# Mutating a minibinder against a YqaJ recombinase domain protein

The starting design is a 70-residue minibinder that meets its target through a long loop and neighbouring strands. The target is a YqaJ viral recombinase domain-containing protein from Terriglobia, possibly just one domain of it.

Target: MFLRWPHNKASLVYPVPPAPPTVVLVPWFRSTRQIRVFPNGWSADAAALSPAAIAARWPQLDDLIEGGIPSLTHAVIALALSPEELLSETQRDRLWRAFRVPVFEQIVTENGALLAAECEAHDGFHIEAPSLAFDPCCIEVKPCGCGRTTPRLKPTGMRVQAIAAYAR

Starting binder: MTQEDTDALIREFLASGEDSVRYRFPDDPDAQPRPGEILRGPDGRRYRVISLKRDPDEPDVRTIRLRLLD

Modelled complex:
């Protein structure tokens, strides 16, 4: 019997070149040279790394705004377990005003597998793995402004917002 | 940003003829556009903010990259 090396453990995905170190505040990922995992959340040890980017869920990011904001230079990566957890425009505005770096979202599993990720075009979420959670009516097949042709999840709120902008 | 501020930014962008424009914002961080935000221009078209980059020499100036949406 031969041991197989697992190939499906996902790494955190960056839509722009990574700027280590990235602090990850959920236990779903393994630490690497670029990513330091703090499974119990933000702490003095995480702050001491002077991270360029933070990857966390919305409640953790909101708590950082309330309790003290680390100085970042690269990005906030907001992690969602499902399309229902994707951020509203209001939540994205709150993160922008607080952290002053771009926000990118990813839909991942609790084992760190990537399902979908927002790219630098900020126009939906490129689908990286199939999921029954993805509504087929929300899948955009037109090419993305980033140049990739992979299908994108565009939640209903994004489609409604575009219609409202037209209707004036 | 107000709609008047947005209109002024888009007019400068269109006049530049490039995919970006250098623009001076008030010393109020809430008066700056957000990456990913959709701006509606005075021409009725929509523009996505792609990035804001701080000017190395002038702290209130940003280089803003925009993309016209269909």
């Amino acid at each position: 019997m031969f041991l197989r090396w697992p190939h499906n453990k996902a790494s955190l995905v960056y839509p722009v070149p990574p700027a280590p170190p990235t602090v990850v505040l959920v236990p779903w990922f393994r630490s690497t040279r670029q990513i330091r995992v703090f499974p119990n959340g933000w702490s003095a040890d995480a702050a001491a790394l002077s991270p360029a980017a933070i990857a966390a869920r919305w409640p953790q990011l909101d708590d950082l705004i309330e309790g003290g904001i680390p100085s970042l230079t690269h990005a906030v990566i907001a992690l969602a377990l499902s399309p229902e957890e994707l951020l509203s425009e209001t939540q994205r505005d709150r993160l922008w005003r607080a952290f002053r770096v771009p926000v990118f979202e990813q839909i991942v599993t609790e084992n760190g597998a990537l399902l979908a990720a927002e790219c630098e075009a900020h126009d939906g979420f490129h689908i990286e793995a199939p999921s029954l959670a993805f509504d087929p009516c929300c899948i955009e097949v037109k090419p993305c402004g980033c140049g990739r042709t992979t299908p994108r999840l565009k939640p209903t709120g994004m489609r409604v917002q575009a219609i409202a902008a037209y209707a004036r | 940003m107000t709609q008047e501020d947005t209109d002024a930014l888009i007019r400068e962008f269109l006049a530049s003829g490039e995919d970006s424009v250098r623009y001076r914002f008030p010393d109020d961080p809430d008066a700056q556009p957000r990456p990913g935000e959709i701006l509606r221009g005075p021409d009725g078209r929509r523009y996505r903010v792609i990035s804001l980059k701080r000017d190395p020499d002038e702290p209130d100036v940003r280089t803003i990259r925009l993309r016209l949406l269909d």

Every structure and binding effect here is computed from a predicted complex, not measured.

In the binder's loop, Arg34 forms salt bridges with target Glu89 and Asp93 and rests against Trp96, close to the like-charged Arg92. Binder Pro35 lies on target Trp96 and Pro102, and binder Pro29 on target Arg100, which also has binder Arg62 nearby. From the binder's strands, Arg48 reaches target His122 and Asp123, Ile50 meets target Ala121, and Arg67 meets target Gly145.

Each round mutates the best binder so far, called the reference.

## Round 1

Let's talk about Asp30 to Ala, at a loop residue that only grazes target Arg97. It is predicted to hurt binding, and the variant cannot be placed with confidence. Even at the edge of contact, a negative charge may help hold the loop near that arginine.

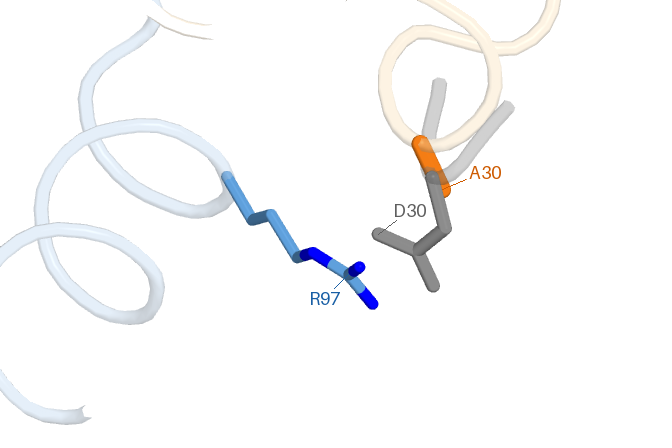
Asp30 to Ala beside target Arg97, with the old side chain gray, the new one orange and target residues blue. Only one of the repeated predictions is pictured each time, with dashes for its possible hydrogen bonds; the description keeps to bonds found in a majority of the models.

## Round 2

This round combines Pro33 to Ile, Pro35 to Lys, Ile50 to Pro and Leu52 to Asn. Pro33 skims target Trp96, Pro35 covers Trp96 and Pro102, Ile50 meets target Ala121, and Leu52 has no steady partner.

Against the reference, the variant loses on predicted affinity and has no reliable pose. No single mutation can be blamed, though proline lacks a backbone NH and generally suits a strand poorly.

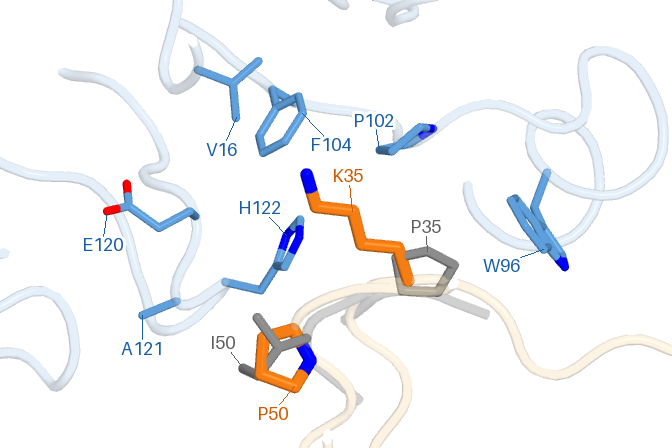
Pro35 to Lys and Ile50 to Pro laid onto the earlier pose, near target Trp96, Pro102 and Ala121.

## Round 3

Pro35 to Leu changes only the loop residue lying on target Trp96 and Pro102. The variant is expected to fall short of the reference, and its placement is uncertain. Leucine is also nonpolar, so proline's ring shape or backbone restraint is probably what counts.

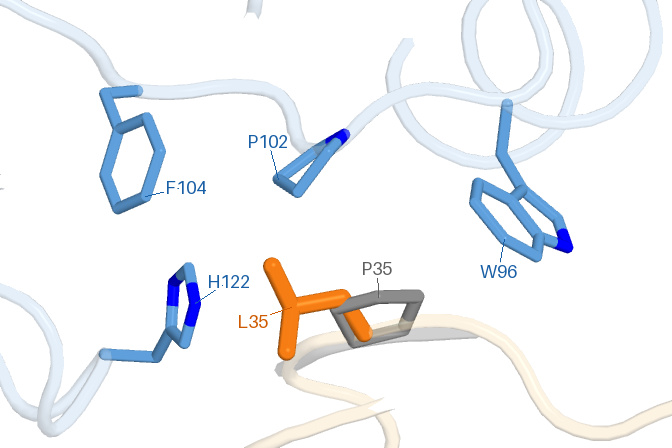
Pro35 to Leu laid onto the earlier pose, near target Trp96 and Pro102.

## Round 4

Arg67 to Gln alters the strand residue resting on target Gly145. The variant is predicted to bind less strongly than the reference, with no dependable pose. Glutamine may lack the reach or hydrogen-bonding head needed at this target loop.

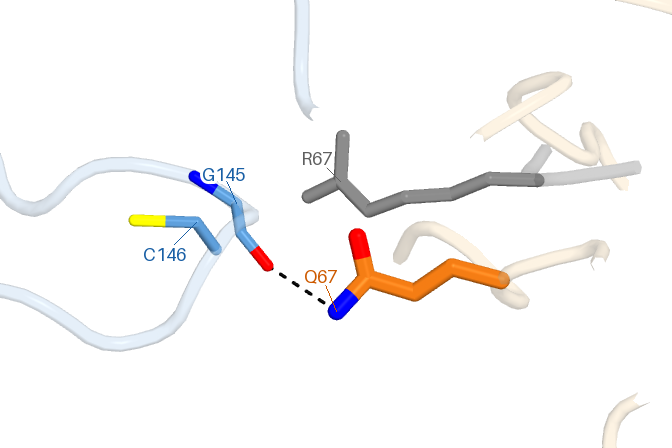
Arg67 to Gln beside target Gly145 and Cys146.

## Round 5

The mutations are Pro29 to Glu, Arg34 to Trp, Pro35 to Ser and Gly36 to Ser. Pro29 contacts target Arg100, Arg34 pairs with target Glu89 and Asp93, Pro35 lies on target Trp96 and Pro102, and Gly36 brushes target His122.

Once these are introduced, the design becomes a weaker binder in the prediction, without a settled pose. Giving up salt bridges and both prolines could explain it, but the effects cannot be separated.

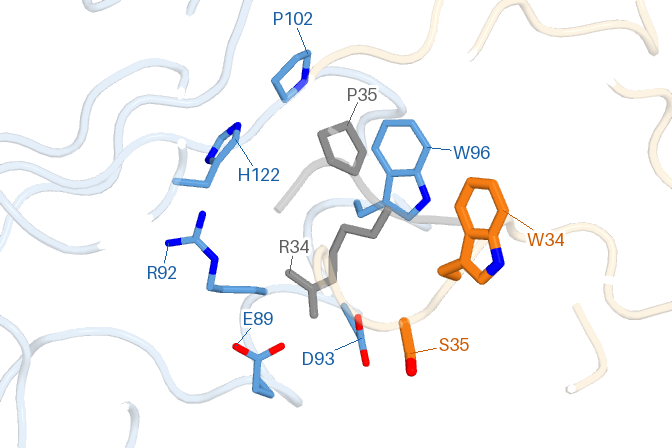
Arg34 to Trp and Pro35 to Ser laid onto the earlier pose, near target Glu89, Asp93, Trp96 and Pro102.

## Round 6

Arg67 to Lys keeps the positive charge beside target Gly145. The computed verdict is detrimental, and the pose is unreliable. Taken with the glutamine variant, this suggests that arginine's long, flat-ended side chain matters beyond its charge.

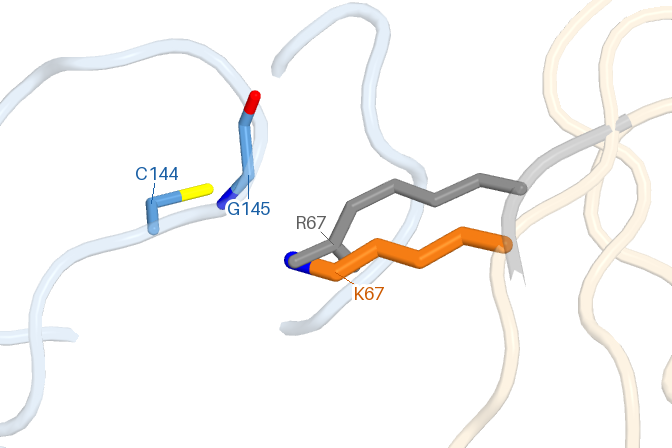
Arg67 to Lys beside target Cys144 and Gly145.

## Round 7

Let's talk about Arg46 to Glu, a charge reversal at a strand position with no steady target contact. It is predicted to hurt binding, and no trustworthy pose emerges. The contacts don't explain this.

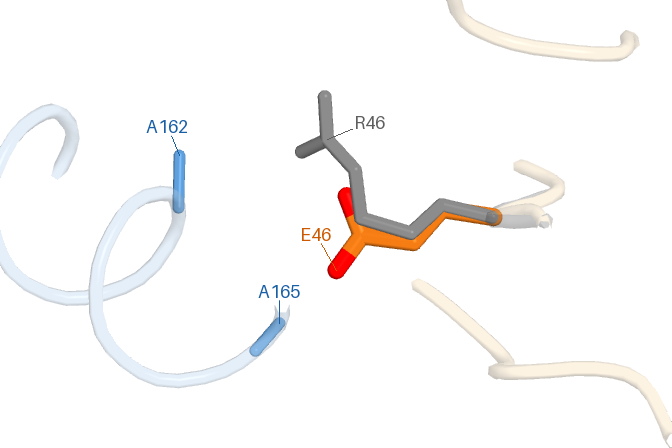
Arg46 to Glu laid onto the earlier pose, with target Ala162 and Ala165.

## Round 8

Here Pro35 to Leu joins Gly36 to Leu, Arg48 to Ile and Leu52 to Gln. Pro35 covers target Trp96 and Pro102, Gly36 skims target His122, and Leu52 has no regular partner. Arg48 hydrogen-bonds to the target's His122 backbone and pairs with Asp123.

The variant loses to the reference on predicted affinity and cannot be placed confidently. Isoleucine cannot supply Arg48's polar contacts, but Pro35 to Leu already fares worse alone.

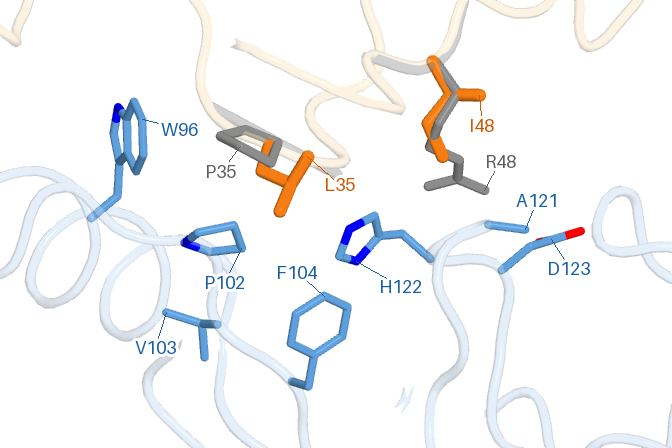
Pro35 to Leu and Arg48 to Ile laid onto the earlier pose, near target Trp96, Pro102, His122 and Asp123.

## Round 9

Pro29 to Glu, now alone, puts an acid where the loop rests on target Arg100. The variant is expected to fall short of the reference, and its pose is in doubt. A possible charge pair may not make up for lost nonpolar contact.

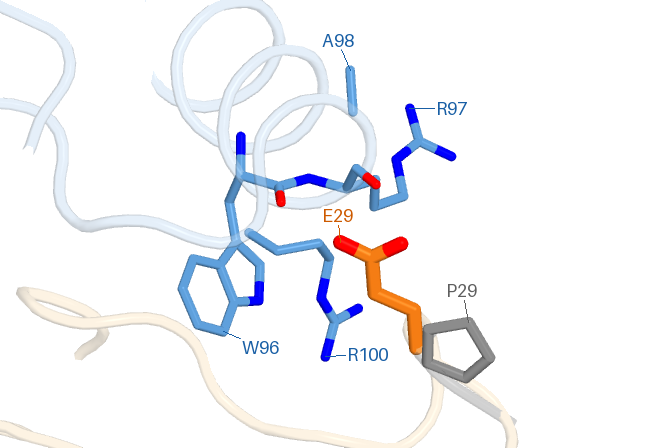
Pro29 to Glu laid onto the earlier pose, near target Trp96, Arg97 and Arg100.

## Round 10

Pro35 to Glu replaces the ring on target Trp96 and Pro102, while Arg46 to Ser changes a residue with no steady contact. Predicted binding is weaker than the reference's, with no convincing pose. A carboxylate probably suits that nonpolar patch poorly, though either mutation could be responsible.

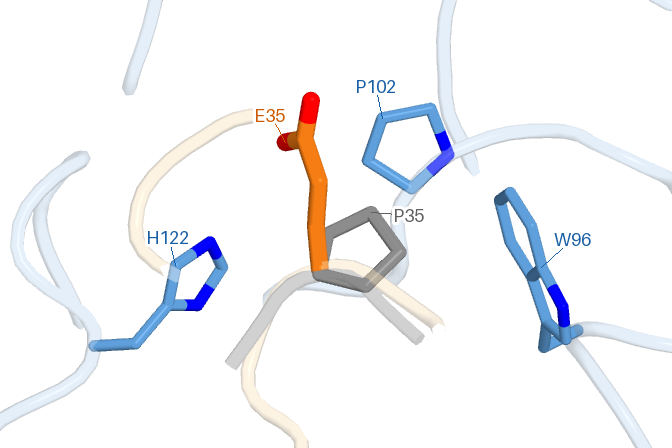
Pro35 to Glu beside target Trp96, Pro102 and His122.

## Round 11

Lys53 to Trp changes a strand residue with no steady target contact. Once it is introduced, the design becomes a tighter binder in the prediction, and this variant is the new reference.

Trp53 settles against target Val16 and His74, and the pose shifts. Binder Arg48 gains contact with target Ala121, including a backbone hydrogen bond. Binder Arg34 loses its salt bridge to target Glu89 and trades closeness to Arg92 for closeness to Arg97. The large indole ring likely supplies an anchor that flexible, charged lysine does not.

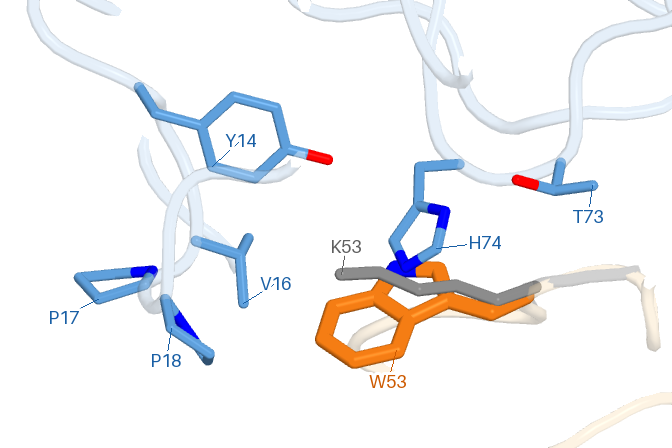
Lys53 to Trp near target Val16, Pro17 and His74, with the old binder laid onto the new pose.

## Round 12

Ile50 to Leu reshapes a strand residue that now rests on target Glu120. The computed verdict is beneficial, and the mutation is carried forward.

Leu50 keeps that contact, while binder Arg65 takes over from Arg67 in a salt bridge with target Glu120. Binder Trp53 reaches target Pro17, and binder Arg62 hydrogen-bonds to the target's Arg100 backbone. Moving the side chain's branch point outward may let the whole strand seat better.

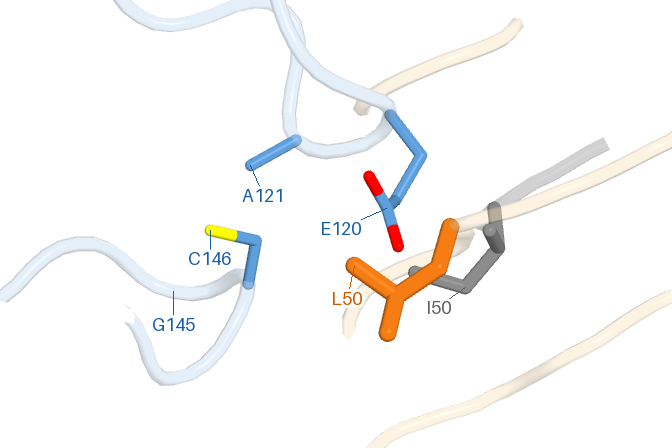
Ile50 to Leu beside target Glu120 and Ala121.

## Round 13

Let's talk about Asp28 to Trp, at a loop residue on the fringe of target Arg100. It is predicted to hurt binding.

Tryptophan also only skims Arg100. Binder Asp27 gains a backbone hydrogen bond to that target residue, while binder Arg62 loses its own hydrogen bond there. The ring apparently finds little to cover, and an acid is lost near a positive charge.

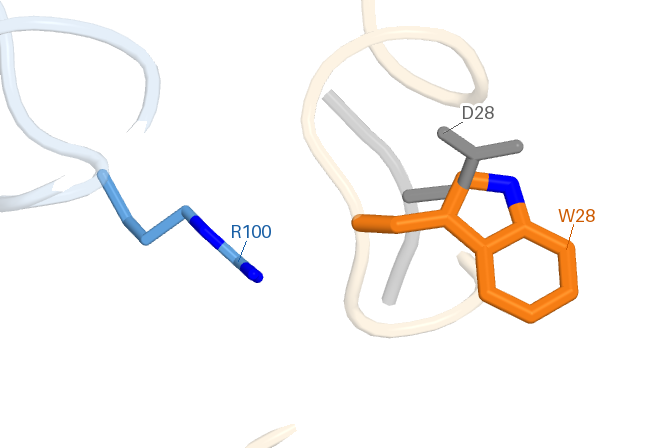
Asp28 to Trp beside target Arg100.

## Round 14

The mutations are Pro29 to Val and Arg54 to Val, both in loops. Pro29 now contacts target Trp96, Arg97 and Arg100. Arg54 lies against target Thr73 and Val101, with a backbone-to-backbone hydrogen bond to Thr73.

Against the reference, the variant wins on predicted affinity and replaces it. Val29 keeps proline's partners, and Val54 keeps the Thr73 contacts but not Val101. Binder Trp53 loses target Pro17. The contacts don't explain the gain, though removing a positive charge near the target's arginines might contribute.

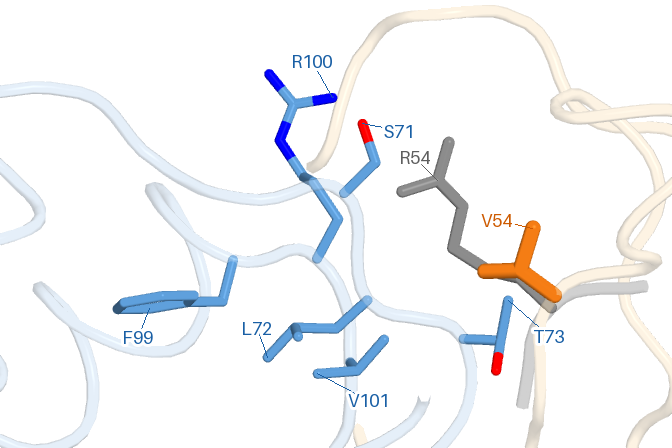
Arg54 to Val beside target Thr73, Arg100 and Val101.

## Round 15

This round combines Arg34 to Leu, Pro35 to Ala, Arg48 to Lys and Arg67 to Ala. Arg34 pairs with target Asp93 and leans on Trp96, while Pro35 covers target Trp96, Pro102 and His122. Arg48 hydrogen-bonds to the target backbone at Ala121, and Arg67 at Gly145 and Cys146.

The variant is expected to fall far short of the reference, and has no credible pose. Stripping several anchors at once is the likely cause, with none singled out.

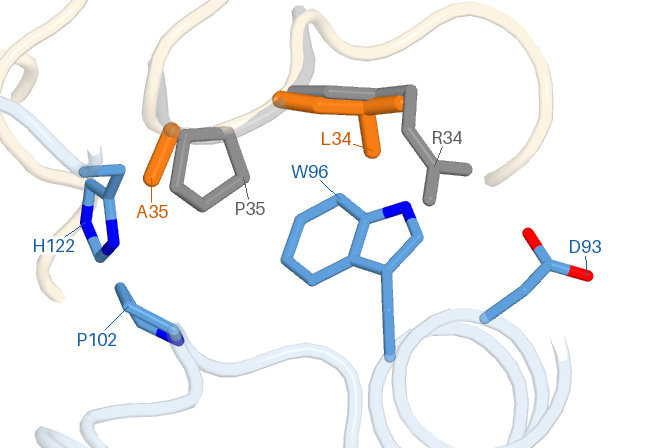
Arg34 to Leu and Pro35 to Ala laid onto the earlier pose, near target Asp93, Trp96 and Pro102.

## Round 16

Gly36 to Val and Leu50 to Thr both sit in strands. Gly36 grazes target Ala121 and His122. Leu50 lies against target Glu120 and Ala121 and makes a backbone hydrogen bond to His122.

The variant is predicted to bind far less strongly than the reference. Val36 meets target His122 and binder Gln32 meets target Trp96, but Thr50 hardly reaches Glu120. Binder Arg48 loses target Ala121, and binder Arg65 loses its salt bridge. Added bulk at 36, a smaller polar residue at 50, or both may unseat this edge.

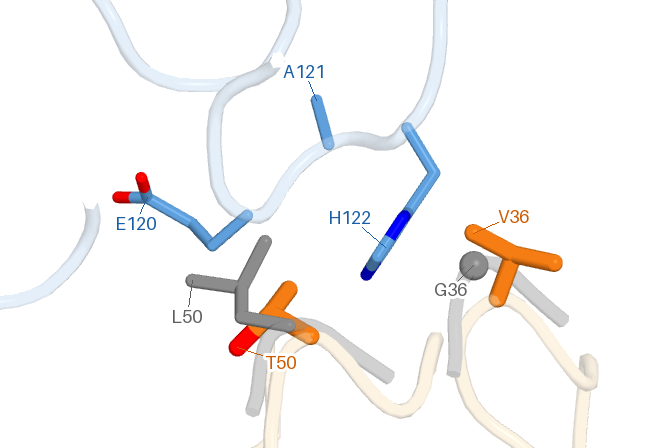
Leu50 to Thr and Gly36 to Val beside target Glu120, Ala121 and His122.

## Round 17

The mutations are Asp27 to Leu, Val29 to Phe, Arg48 to Asp and Leu52 to Phe. Asp27 forms a salt bridge with target Arg100, and Val29 contacts target Trp96, Arg97 and Arg100. Arg48 holds target Ala121, while Leu52 now lies on target Trp96 and Pro102.

Once these are introduced, the design becomes a far weaker binder in the prediction. Phe29 keeps its partners and Phe52 adds target Val101, but Leu27 only brushes Arg100 and Asp48 has no steady contact. Binder Arg67 also stops resting on target Cys146. One suspect is Asp48, a short acid near the target's acidic Glu120 and Asp123, though the aromatic rings could also crowd the interface.

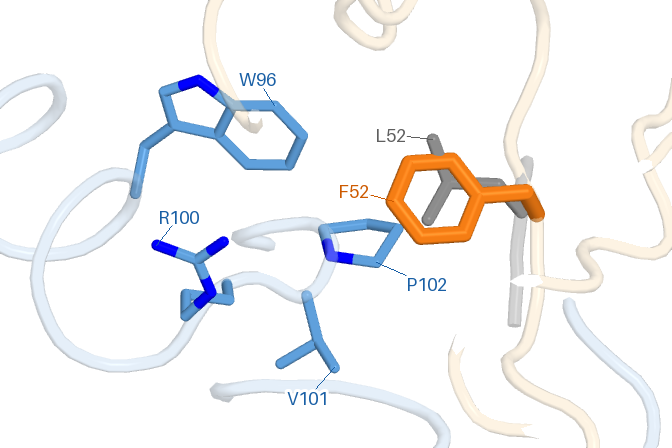
Leu52 to Phe beside target Trp96, Val101 and Pro102.

## Round 18

This round combines Asp27 to Glu, Arg48 to Lys, Ser51 to Asn and Arg62 to Gln. Asp27 pairs with target Arg100, which Arg62 only skims. Arg48 holds target Ala121, and Ser51 rests on target Glu120.

The computed verdict is strongly beneficial, and the variant becomes the reference. Lys48 keeps the Ala121 contacts. Glu27 only grazes Arg100, Asn51 brushes target Val16, Pro102 and Phe104, and Gln62 has no steady partner.

The new contacts appear elsewhere: binder Phe25 lies against target Arg100, the backbone of binder Pro26 hydrogen-bonds to it, and binder Gln32 meets target Trp96. Binder Arg34 is no longer close to target Arg97, while binder Arg67 loses target Cys146. Removing Arg62's charge may let the loop close around Arg100, but no mutation is isolated. Lys48 appears in both this variant and round 15's, so it cannot explain either outcome alone.

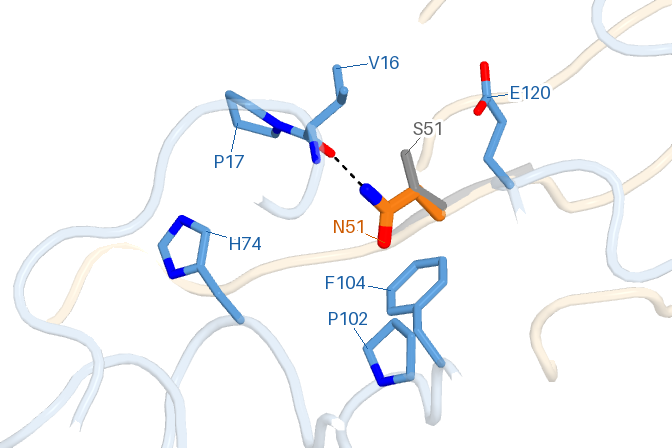
Ser51 to Asn beside target Val16, Pro102, Phe104 and Glu120.

## What this target wants from a binder

The best design is the round 18 variant, with a confident modelled interface and far better predicted binding than the start. It carries Glu27, Val29, Lys48, Leu50, Asn51, Trp53, Val54 and Gln62.

Final binder: MTQEDTDALIREFLASGEDSVRYRFPEDVDAQPRPGEILRGPDGRRYKVLNLWVDPDEPDVQTIRLRLLD

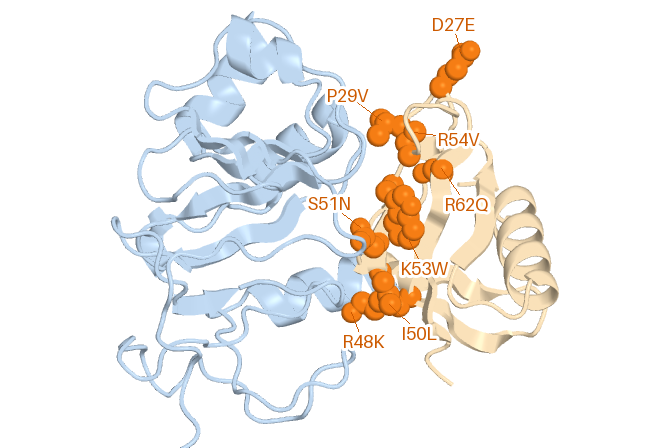
The final complex, target pale blue and binder pale orange, with side chains that differ from the start as orange spheres.

The predictions favor nonpolar cover over target Trp96 and Pro102, supplied by binder Pro35 and Leu52, with Val29 also on Trp96. Around that patch, binder Asp30 pairs with target Arg97 and binder Arg34 with target Asp93. Binder Phe25, Pro26 and Gln32 surround target Arg100.

Along the strand, they favor a large aromatic at 53 against target Pro17 and His74, followed by a backbone hydrogen bond from 54 to target Thr73. At the target's Glu120 to His122 loop, they favor leucine at 50 and a long, positive side chain at 48, with binder Arg65 pairing with Glu120. Arginine is preferred at 67, beside target Gly145.

They argue against replacing Pro35 or Arg67, removing the acid at 30, or placing glutamate at 29 or 46 or tryptophan at 28. Bulk at 36, threonine at 50 and an acid at 48 also look unfavorable, though those appear only alongside other mutations.